# Editing an antibody Fv against a DUF982 domain-containing protein

The target was a DUF982 domain-containing protein from Aquibium.

Target sequence: MAKEFEQAVVIDGPVGQVEVATARQAYDVLSDPAWPDRGPAHEEAVETALKVLDGHRSTVDAYDTFLRAAKEAGNLVE

Starting Fv, numbered sequentially along each chain: VH: EVQLQQSGAELVRPGASVKLSCTASGFTFTSHQMHWVKQRPEQGLEWIGRIYPKDDITRYAPKFQDKATITADTSSNTAYLQLSSLTSEDTAVYYCTRLQRRGGFRFDYWGQGTTLTVSS VL: DIQMTQTTSSLSASLGDRVTISCRASQDVHKFLNWYQQKPDGTVKLLIYYASSLQSGVPSRFSGSGSGTDYSLTISNLEQEDIATYFCQQSLQSPKTFGGGTKLEIK

In silico complex, binder last:
Amino acid sequence: MAKEFEQAVVIDGPVGQVEVATARQAYDVLSDPAWPDRGPAHEEAVETALKVLDGHRSTVDAYDTFLRAAKEAGNLVE
Amino acid sequence: EVQLQQSGAELVRPGASVKLSCTASGFTFTSHQMHWVKQRPEQGLEWIGRIYPKDDITRYAPKFQDKATITADTSSNTAYLQLSSLTSEDTAVYYCTRLQRRGGFRFDYWGQGTTLTVSS
Amino acid sequence: DIQMTQTTSSLSASLGDRVTISCRASQDVHKFLNWYQQKPDGTVKLLIYYASSLQSGVPSRFSGSGSGTDYSLTISNLEQEDIATYFCQQSLQSPKTFGGGTKLEIK
């Protein structure tokens, strides 16, 4: 019952690329203390992912906010 | 081979503005953030800010927010650093550098540096 | 801001020596710690990234170690070309910050 994105987001991590395809995976990488260059987009993405996991927001919202957080951090693979 | 070629030395008066350039070759310019670093004589390195040429999004260190403007021109593979309201505190060497993010964020190639002297 | 401290500002050593340069972060940087060499002519190059990974083209006598807040650069078998200033830098958060540098001289 993972809440899957329609399209995975790929980010660059220190040991290789990480594919993020669910709200759970998004929350896990955003919550890692090593997430770089945190800012307002990161804060919104964390909150949104939690609300998706609680059944209160859509996976589209988690995808959109996660994408913005990755752009803010500069680790988005496009 | 990756190269970052910076513009030549500048001698300017206090109160003026200057625009320094950094021309990239040997890689896809829109694929990497371009960063600027200041070094005053006998001092350490200070991060000024960066631009991602693909989307023109910038970020600045707080102390440079009102001093520096970073731009990029993807048609010429050139990043620019504009410094305004120059004072003697702006006398320094300015480096451009490229961010590599795969395997950890790092500055893997540096320009040769541009010396700016602000003198009355 | 994350502050980076290199308490040794200059260091003298002999050819063939092993030297260690220390760097401390004001908070955990989770191995997002790089080392740069600046030659006397101003040329800057990357030596070590992610605490211990050797940049391509850098001699293996350079090595890095550390975690958390404490990191070090070690130069084995010191050579004349190693006369330079060495800077640590954290790459975890903006603003990216550098240590004050350690100038290495040969006796």

All structures and binding effects described here were predicted by computation, and none was measured in a laboratory.

## 1. VH G103→Y

The first mutant, VH G103→Y, was far less likely to bind than the starting design, by the model. The glycine, in CDR-H3, had only grazed target G13 and P14. With tyrosine there, the Fv could not be placed reliably on the target, leaving no new contacts to explain the loss. The starting design remained the running best.

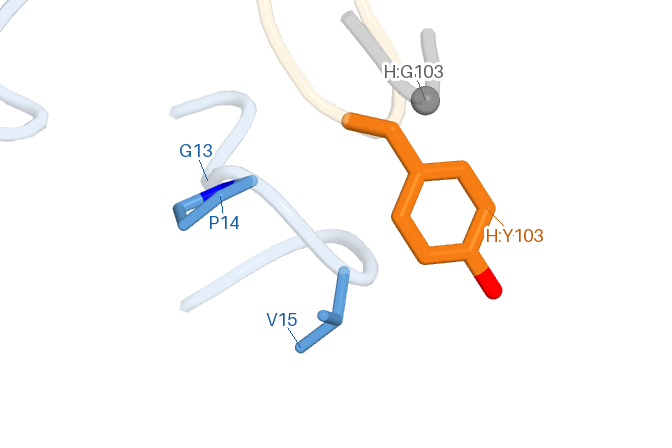
VH G103→Y beside target G13, P14 and V15, with the old side chain in gray, the new one in orange and the target's residues in blue. In every panel, a dashed line is a polar contact in that particular model; the text goes by what most predictions agree on, which may be fewer bonds.

## 2. VH R59→K + VL F32→Y + VL L92→R

Predicted affinity increased with VH R59→K + VL F32→Y + VL L92→R. In CDR-H2, VH K59 formed a salt bridge with target D37, where arginine had hydrogen-bonded to the backbone. In CDR-L1, VL F32 had rested on target P14, whereas Y32 packed against target A34 and P36 and hydrogen-bonded to the A34 backbone.

In CDR-L3, VL R92 gave up the leucine's packing on target A34, kept the main-chain bond with D37, and added hydrogen bonds to the backbone of P33 and W35. It also brought a positive charge close to target R38. The new polar contacts with this loop plausibly outweighed that repulsion, although no single edit could be credited. All three were carried forward.

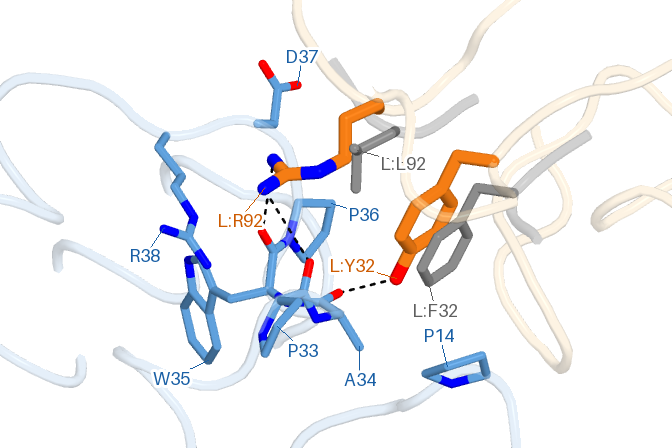
VL L92→R + VL F32→Y, shown with target P14 and the loop from P33 to R38.

## 3. VL Y32→F

The reversion VL Y32→F gave a much poorer predicted binder than the running best. Tyrosine had packed on target A34 and P36 while bonding to the A34 backbone, and phenylalanine yielded no dependable model of the complex. Since the two differ only by a hydroxyl, that hydrogen bond probably mattered. The starting design had accommodated phenylalanine, however, so the need appeared to depend on the accompanying edits. Tyrosine was kept.

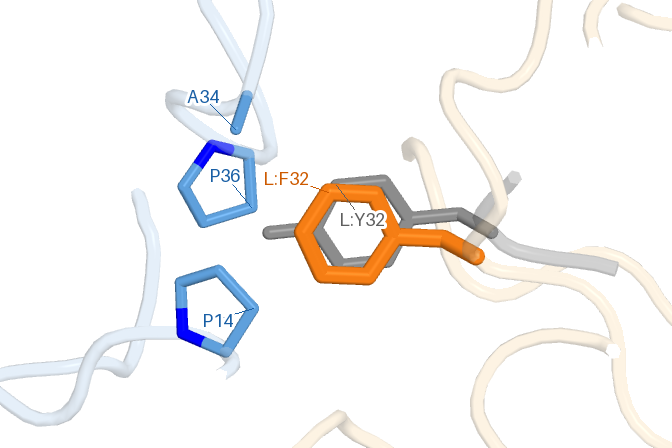
VL Y32→F with target P14, A34 and P36.

## 4. VH Y52→H + VL H30→W + VL K96→H

The mutant VH Y52→H + VL H30→W + VL K96→H was predicted to bind far more weakly. Beforehand, VH Y52 in CDR-H2 had just brushed target E78, VL H30 in CDR-L1 had packed on target P33, and VL K96 in CDR-L3 had formed a salt bridge with target D37. Afterwards, the arrangement of the complex was too uncertain to read. Tryptophan may have been too bulky, or the mostly neutral histidine a poor partner for D37, but the effects could not be separated. None of the edits was retained.

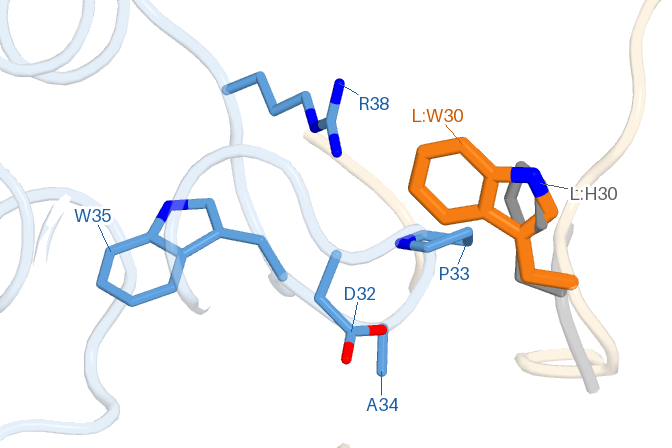
VL H30→W near target D32, P33, A34, W35 and R38.

## 5. VL H30→P

The modelled interface deteriorated with VL H30→P. Histidine and proline both packed on target P33, so the contacts did not account for the difference. Proline lacks an aromatic face and restricts the backbone, either of which could have been unfavorable in CDR-L1. The running best was unchanged.

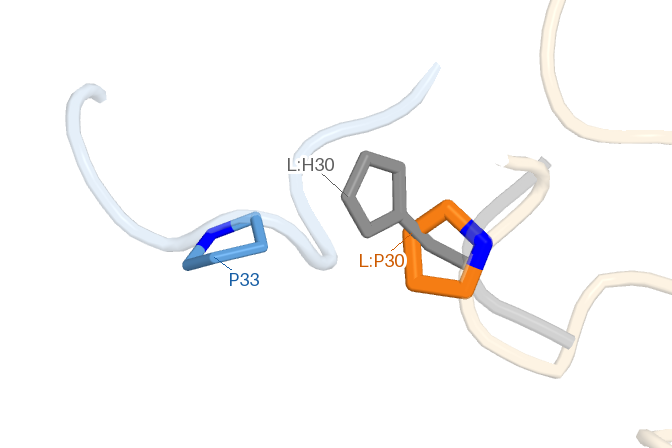
VL H30→P next to target P33.

## 6. VL H30→Y

With VL H30→Y, the Fv was predicted to bind more tightly. The contact was again with target P33, before and after the edit. Aromatic rings often stack well against proline, and tyrosine's broader ring may have covered it better than histidine's. This mutant became the running best.

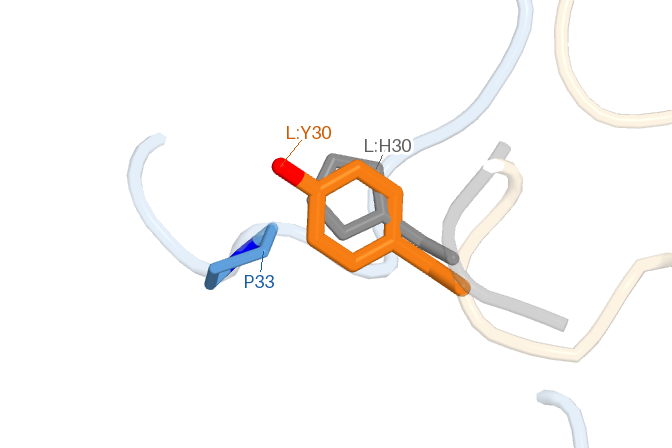
VL H30→Y next to target P33.

## 7. VH G103→I

Predicted affinity decreased sharply with VH G103→I. The glycine's marginal contact with target G13 and P14 gave way to a complex that could not be modelled with confidence. Isoleucine branches close to the backbone and may have strained CDR-H3 in this background, though no contacts were available to support that reading. The edit was discarded.

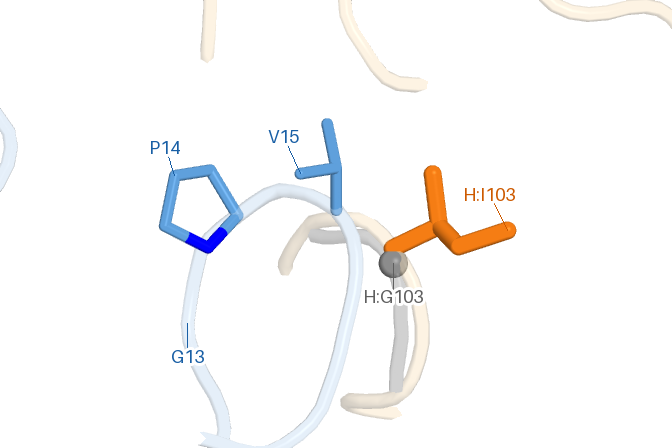
VH G103→I near target G13, P14 and V15.

## 8. VH R101→N + VL Q93→D

The pair VH R101→N + VL Q93→D made binding much less likely, by the model. From CDR-H3, VH R101 had packed and formed a salt bridge with D12 on a target strand, while also hydrogen-bonding to the backbone of target G74 and L76. The shorter, neutral asparagine kept only the G74 bond. In CDR-L3, VL Q93 had packed on target D37 and bonded to the R38 backbone, but aspartate hardly reached either.

New packing of VH R102, VL Y30 and VL Y32 on target D12, A34 and P14, respectively, did not compensate. Both edits shortened a side chain and made the binder more negative near a target aspartate, so either could have been responsible. Neither was kept.

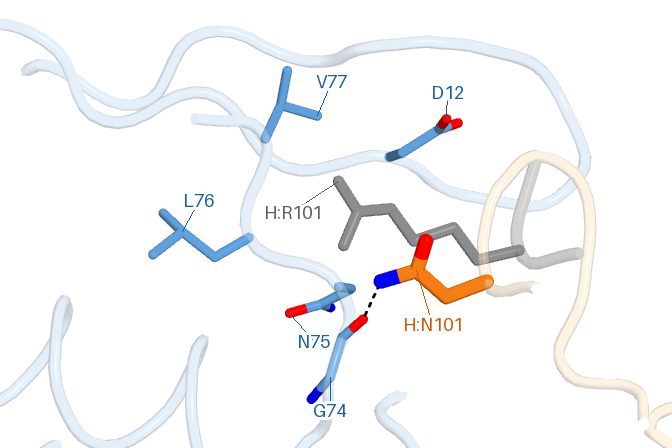
VH R101→N with target D12 and the stretch from G74 to V77.

## 9. VL Y50→D + VL R92→K

The combination VL Y50→D + VL R92→K was a poorer predicted binder. In CDR-L2, aspartate still packed on target P14, though without tyrosine's ring. VL K92 preserved the arginine's bonds to the backbone of target P33, W35 and D37, added packing on A34, and avoided the close approach to R38.

The Fv also shifted on the target. VL Y30 gained target A34, and VL K31 and Y32 gained target P14, but VH K54 lost its packing and salt bridge with target E78, and VH R101 no longer packed on target D12. These heavy-chain losses may have outweighed the light-chain gains. The running best stood.

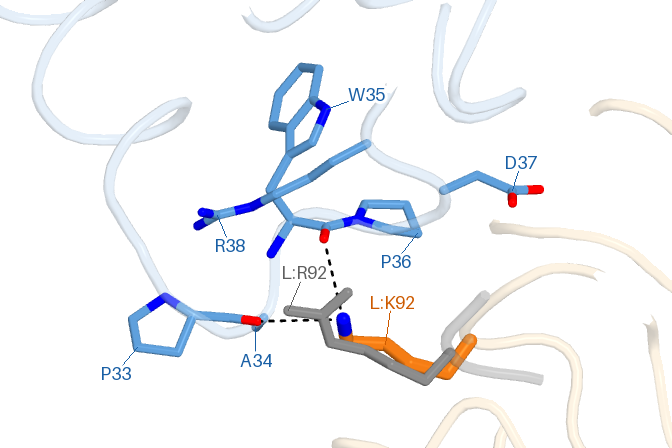
VL R92→K along the target loop from P33 to R38.

## 10. VH G104→N + VH F105→L + VL Y32→L

A large fall in predicted affinity followed VH G104→N + VH F105→L + VL Y32→L. In CDR-H3, VH G104 had scarcely met target P14, whereas asparagine packed on target G74 and bonded to the backbone of G74 and L76. VH L105 kept the phenylalanine's packing on target P36 and N75, exchanged A73 for G74, and added a main-chain bond there. VL L32 packed on target P14 and P36 but lost both tyrosine contacts with A34.

The binding position moved, bringing VL Y30, K31 and Y50 into new contacts with target A34, P14 and D12, respectively. VH K54 lost its packing on target E78, and VH R101 lost its packing and salt bridge with target D12. The added contacts seemingly could not replace these anchors and two aromatic rings, and all three edits were dropped.

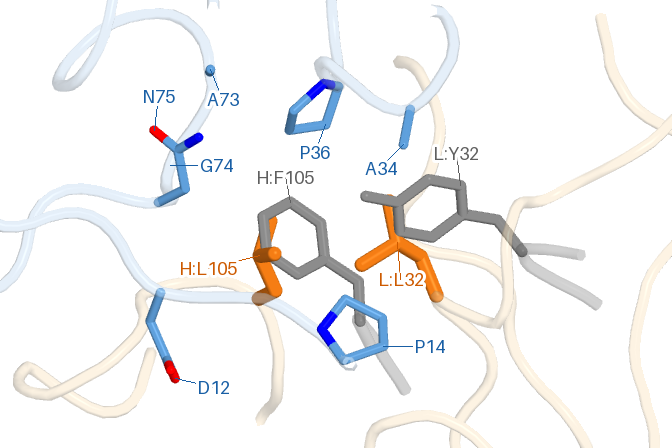
VH F105→L + VL Y32→L among target D12, P14, A34, P36, A73, G74 and N75.

## 11. VH G103→Y

The modelled interface improved when VH G103→Y was made on the running best. Where glycine had skimmed target G13 and P14, tyrosine packed against V15 and G16, probably adding useful buried surface. Nearby, VH R101 gained packing on target N75 and lost its bond to the G74 backbone.

The same edit had been strongly unfavorable in the first mutant. The four edits acquired since then may have secured the Fv well enough to accommodate the ring, so the position evidently had no fixed need for glycine. Tyrosine was carried forward.

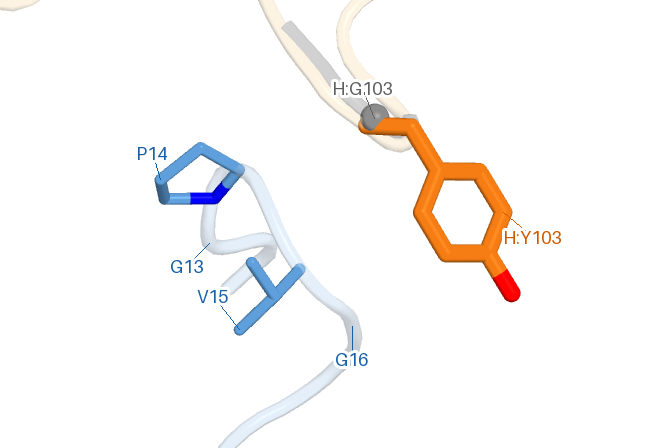
VH G103→Y beside target G13, P14, V15 and G16.

## 12. VL Y30→Q

VL Y30→Q was predicted to bind much more weakly. Glutamine packed on target P33 just as tyrosine had, so contact alone did not explain the result. Together with the histidine and proline variants, it suggested that P33 was better served by a flat aromatic face than by a flexible polar chain. Tyrosine stayed.

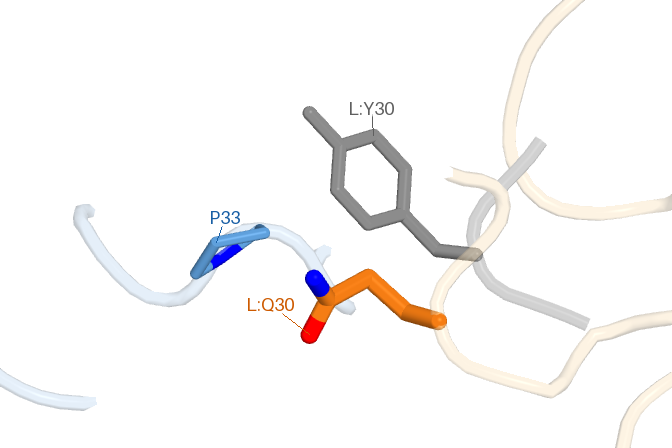
VL Y30→Q next to target P33.

## 13. VL S94→I

After VL S94→I, the modelled interface deteriorated severely. This CDR-L3 serine had hydrogen-bonded to target D37 through both its backbone and its side chain, and no trustworthy complex emerged with isoleucine. Replacing a small hydroxyl-bearing residue with a branched hydrocarbon probably removed a partner of the carboxylate and crowded it. The edit was rejected.

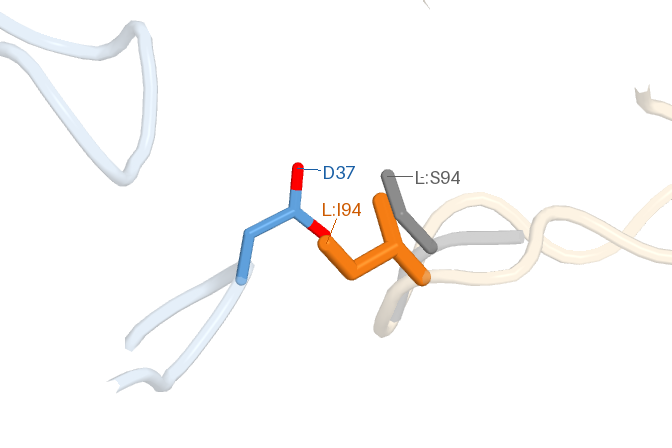
VL S94→I beside target D37.

## 14. VL Y32→E

The mutant VL Y32→E was far less likely to bind, by the model. Tyrosine had packed on target A34 and bonded to its backbone, while the glutamate complex was too uncertain to interpret. Glutamate has no ring and, when charged, cannot donate a hydrogen bond to a backbone carbonyl, which fitted the earlier result with phenylalanine. The running best retained tyrosine.

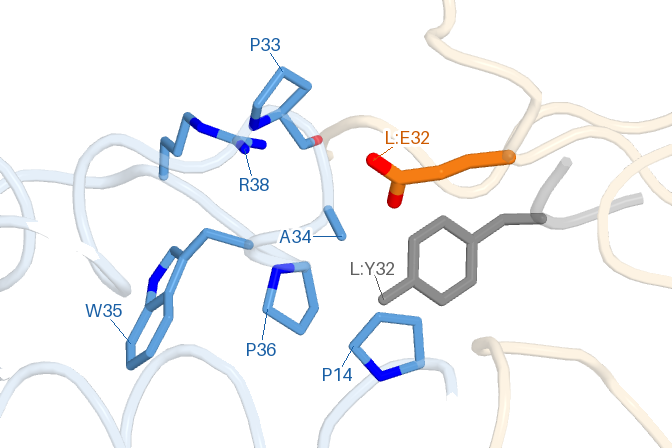
VL Y32→E with target P14, P33, A34, W35, P36 and R38.

## 15. VH Q33→H + VL K96→Y

The edits VH Q33→H + VL K96→Y produced a better predicted binder. In CDR-H1, histidine packed on target G74, which glutamine had only brushed. VL Y96 replaced the lysine's salt bridge to target D37 with a hydrogen bond. Meanwhile, VH R50 gained a salt bridge with target D37 and a bond to the backbone of helical E72, and VH R102 gained packing on target D12.

The arginine at VH 50 may thus have taken over the lysine's charge pairing, though neither edit was tested alone. Both were carried forward.

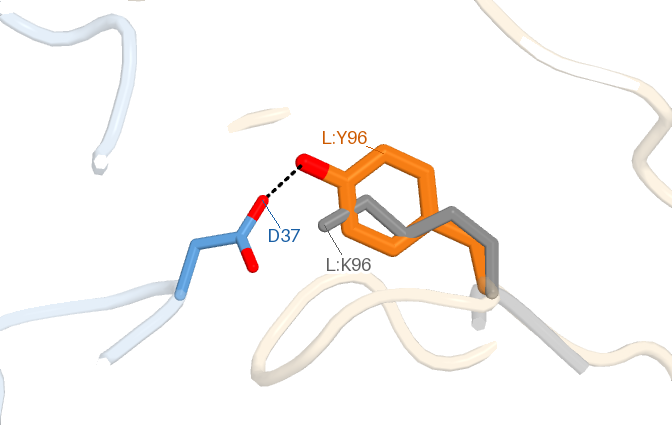
VL K96→Y beside target D37.

## The final design and what the target favors

The overall best was mutant 15, which carried VH Q33→H + R59→K + G103→Y and VL H30→Y + F32→Y + L92→R + K96→Y. It was predicted to bind far more tightly than the starting design, with a confidently modelled interface.

Final Fv: VH: EVQLQQSGAELVRPGASVKLSCTASGFTFTSHHMHWVKQRPEQGLEWIGRIYPKDDITKYAPKFQDKATITADTSSNTAYLQLSSLTSEDTAVYYCTRLQRRYGFRFDYWGQGTTLTVSS VL: DIQMTQTTSSLSASLGDRVTISCRASQDVYKYLNWYQQKPDGTVKLLIYYASSLQSGVPSRFSGSGSGTDYSLTISNLEQEDIATYFCQQSRQSPYTFGGGTKLEIK

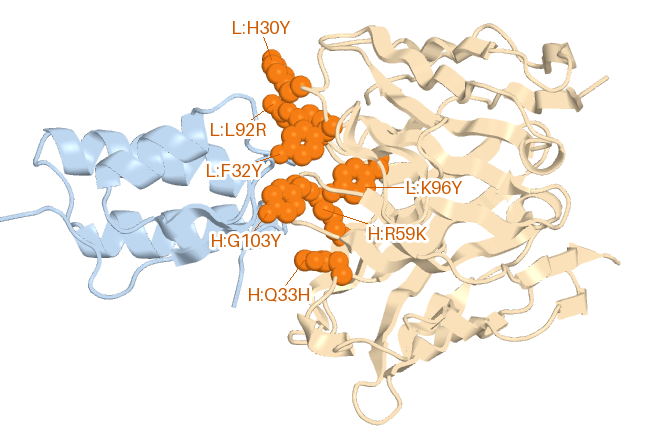
The whole final complex, with the target in pale blue, the binder in pale orange and the side chains that differ from the start as orange spheres.

The predictions favored surrounding target D37 with positive charges and hydrogen-bond donors: VH R50 and K59, and VL Q93, S94 and Y96. Long basic side chains also suited the other acidic sites, with VH R101 and R102 at target D12 and VH K54 at target E78. VL R92 bonded to the backbone of the target's P33 to D37 loop, despite lying near R38.

Aromatic rings were favored over the target's prolines and small residues. VL Y30 covered target P33, VL Y32 met A34 and P36, VL Y50 lay on P14, VH F105 on P36, A73 and N75, and VH H33 on G74. VH Y103 reached target V15 and G16, but helped only after other edits were in place.

The predictions argued against proline or glutamine at VL 30, isoleucine at VL 94 or VH 103, and replacing tyrosine at VL 32 once its companion edits were present. Combined edits that loosened the hold on target D12 or E78 also fared poorly in the model, even when they added contacts elsewhere.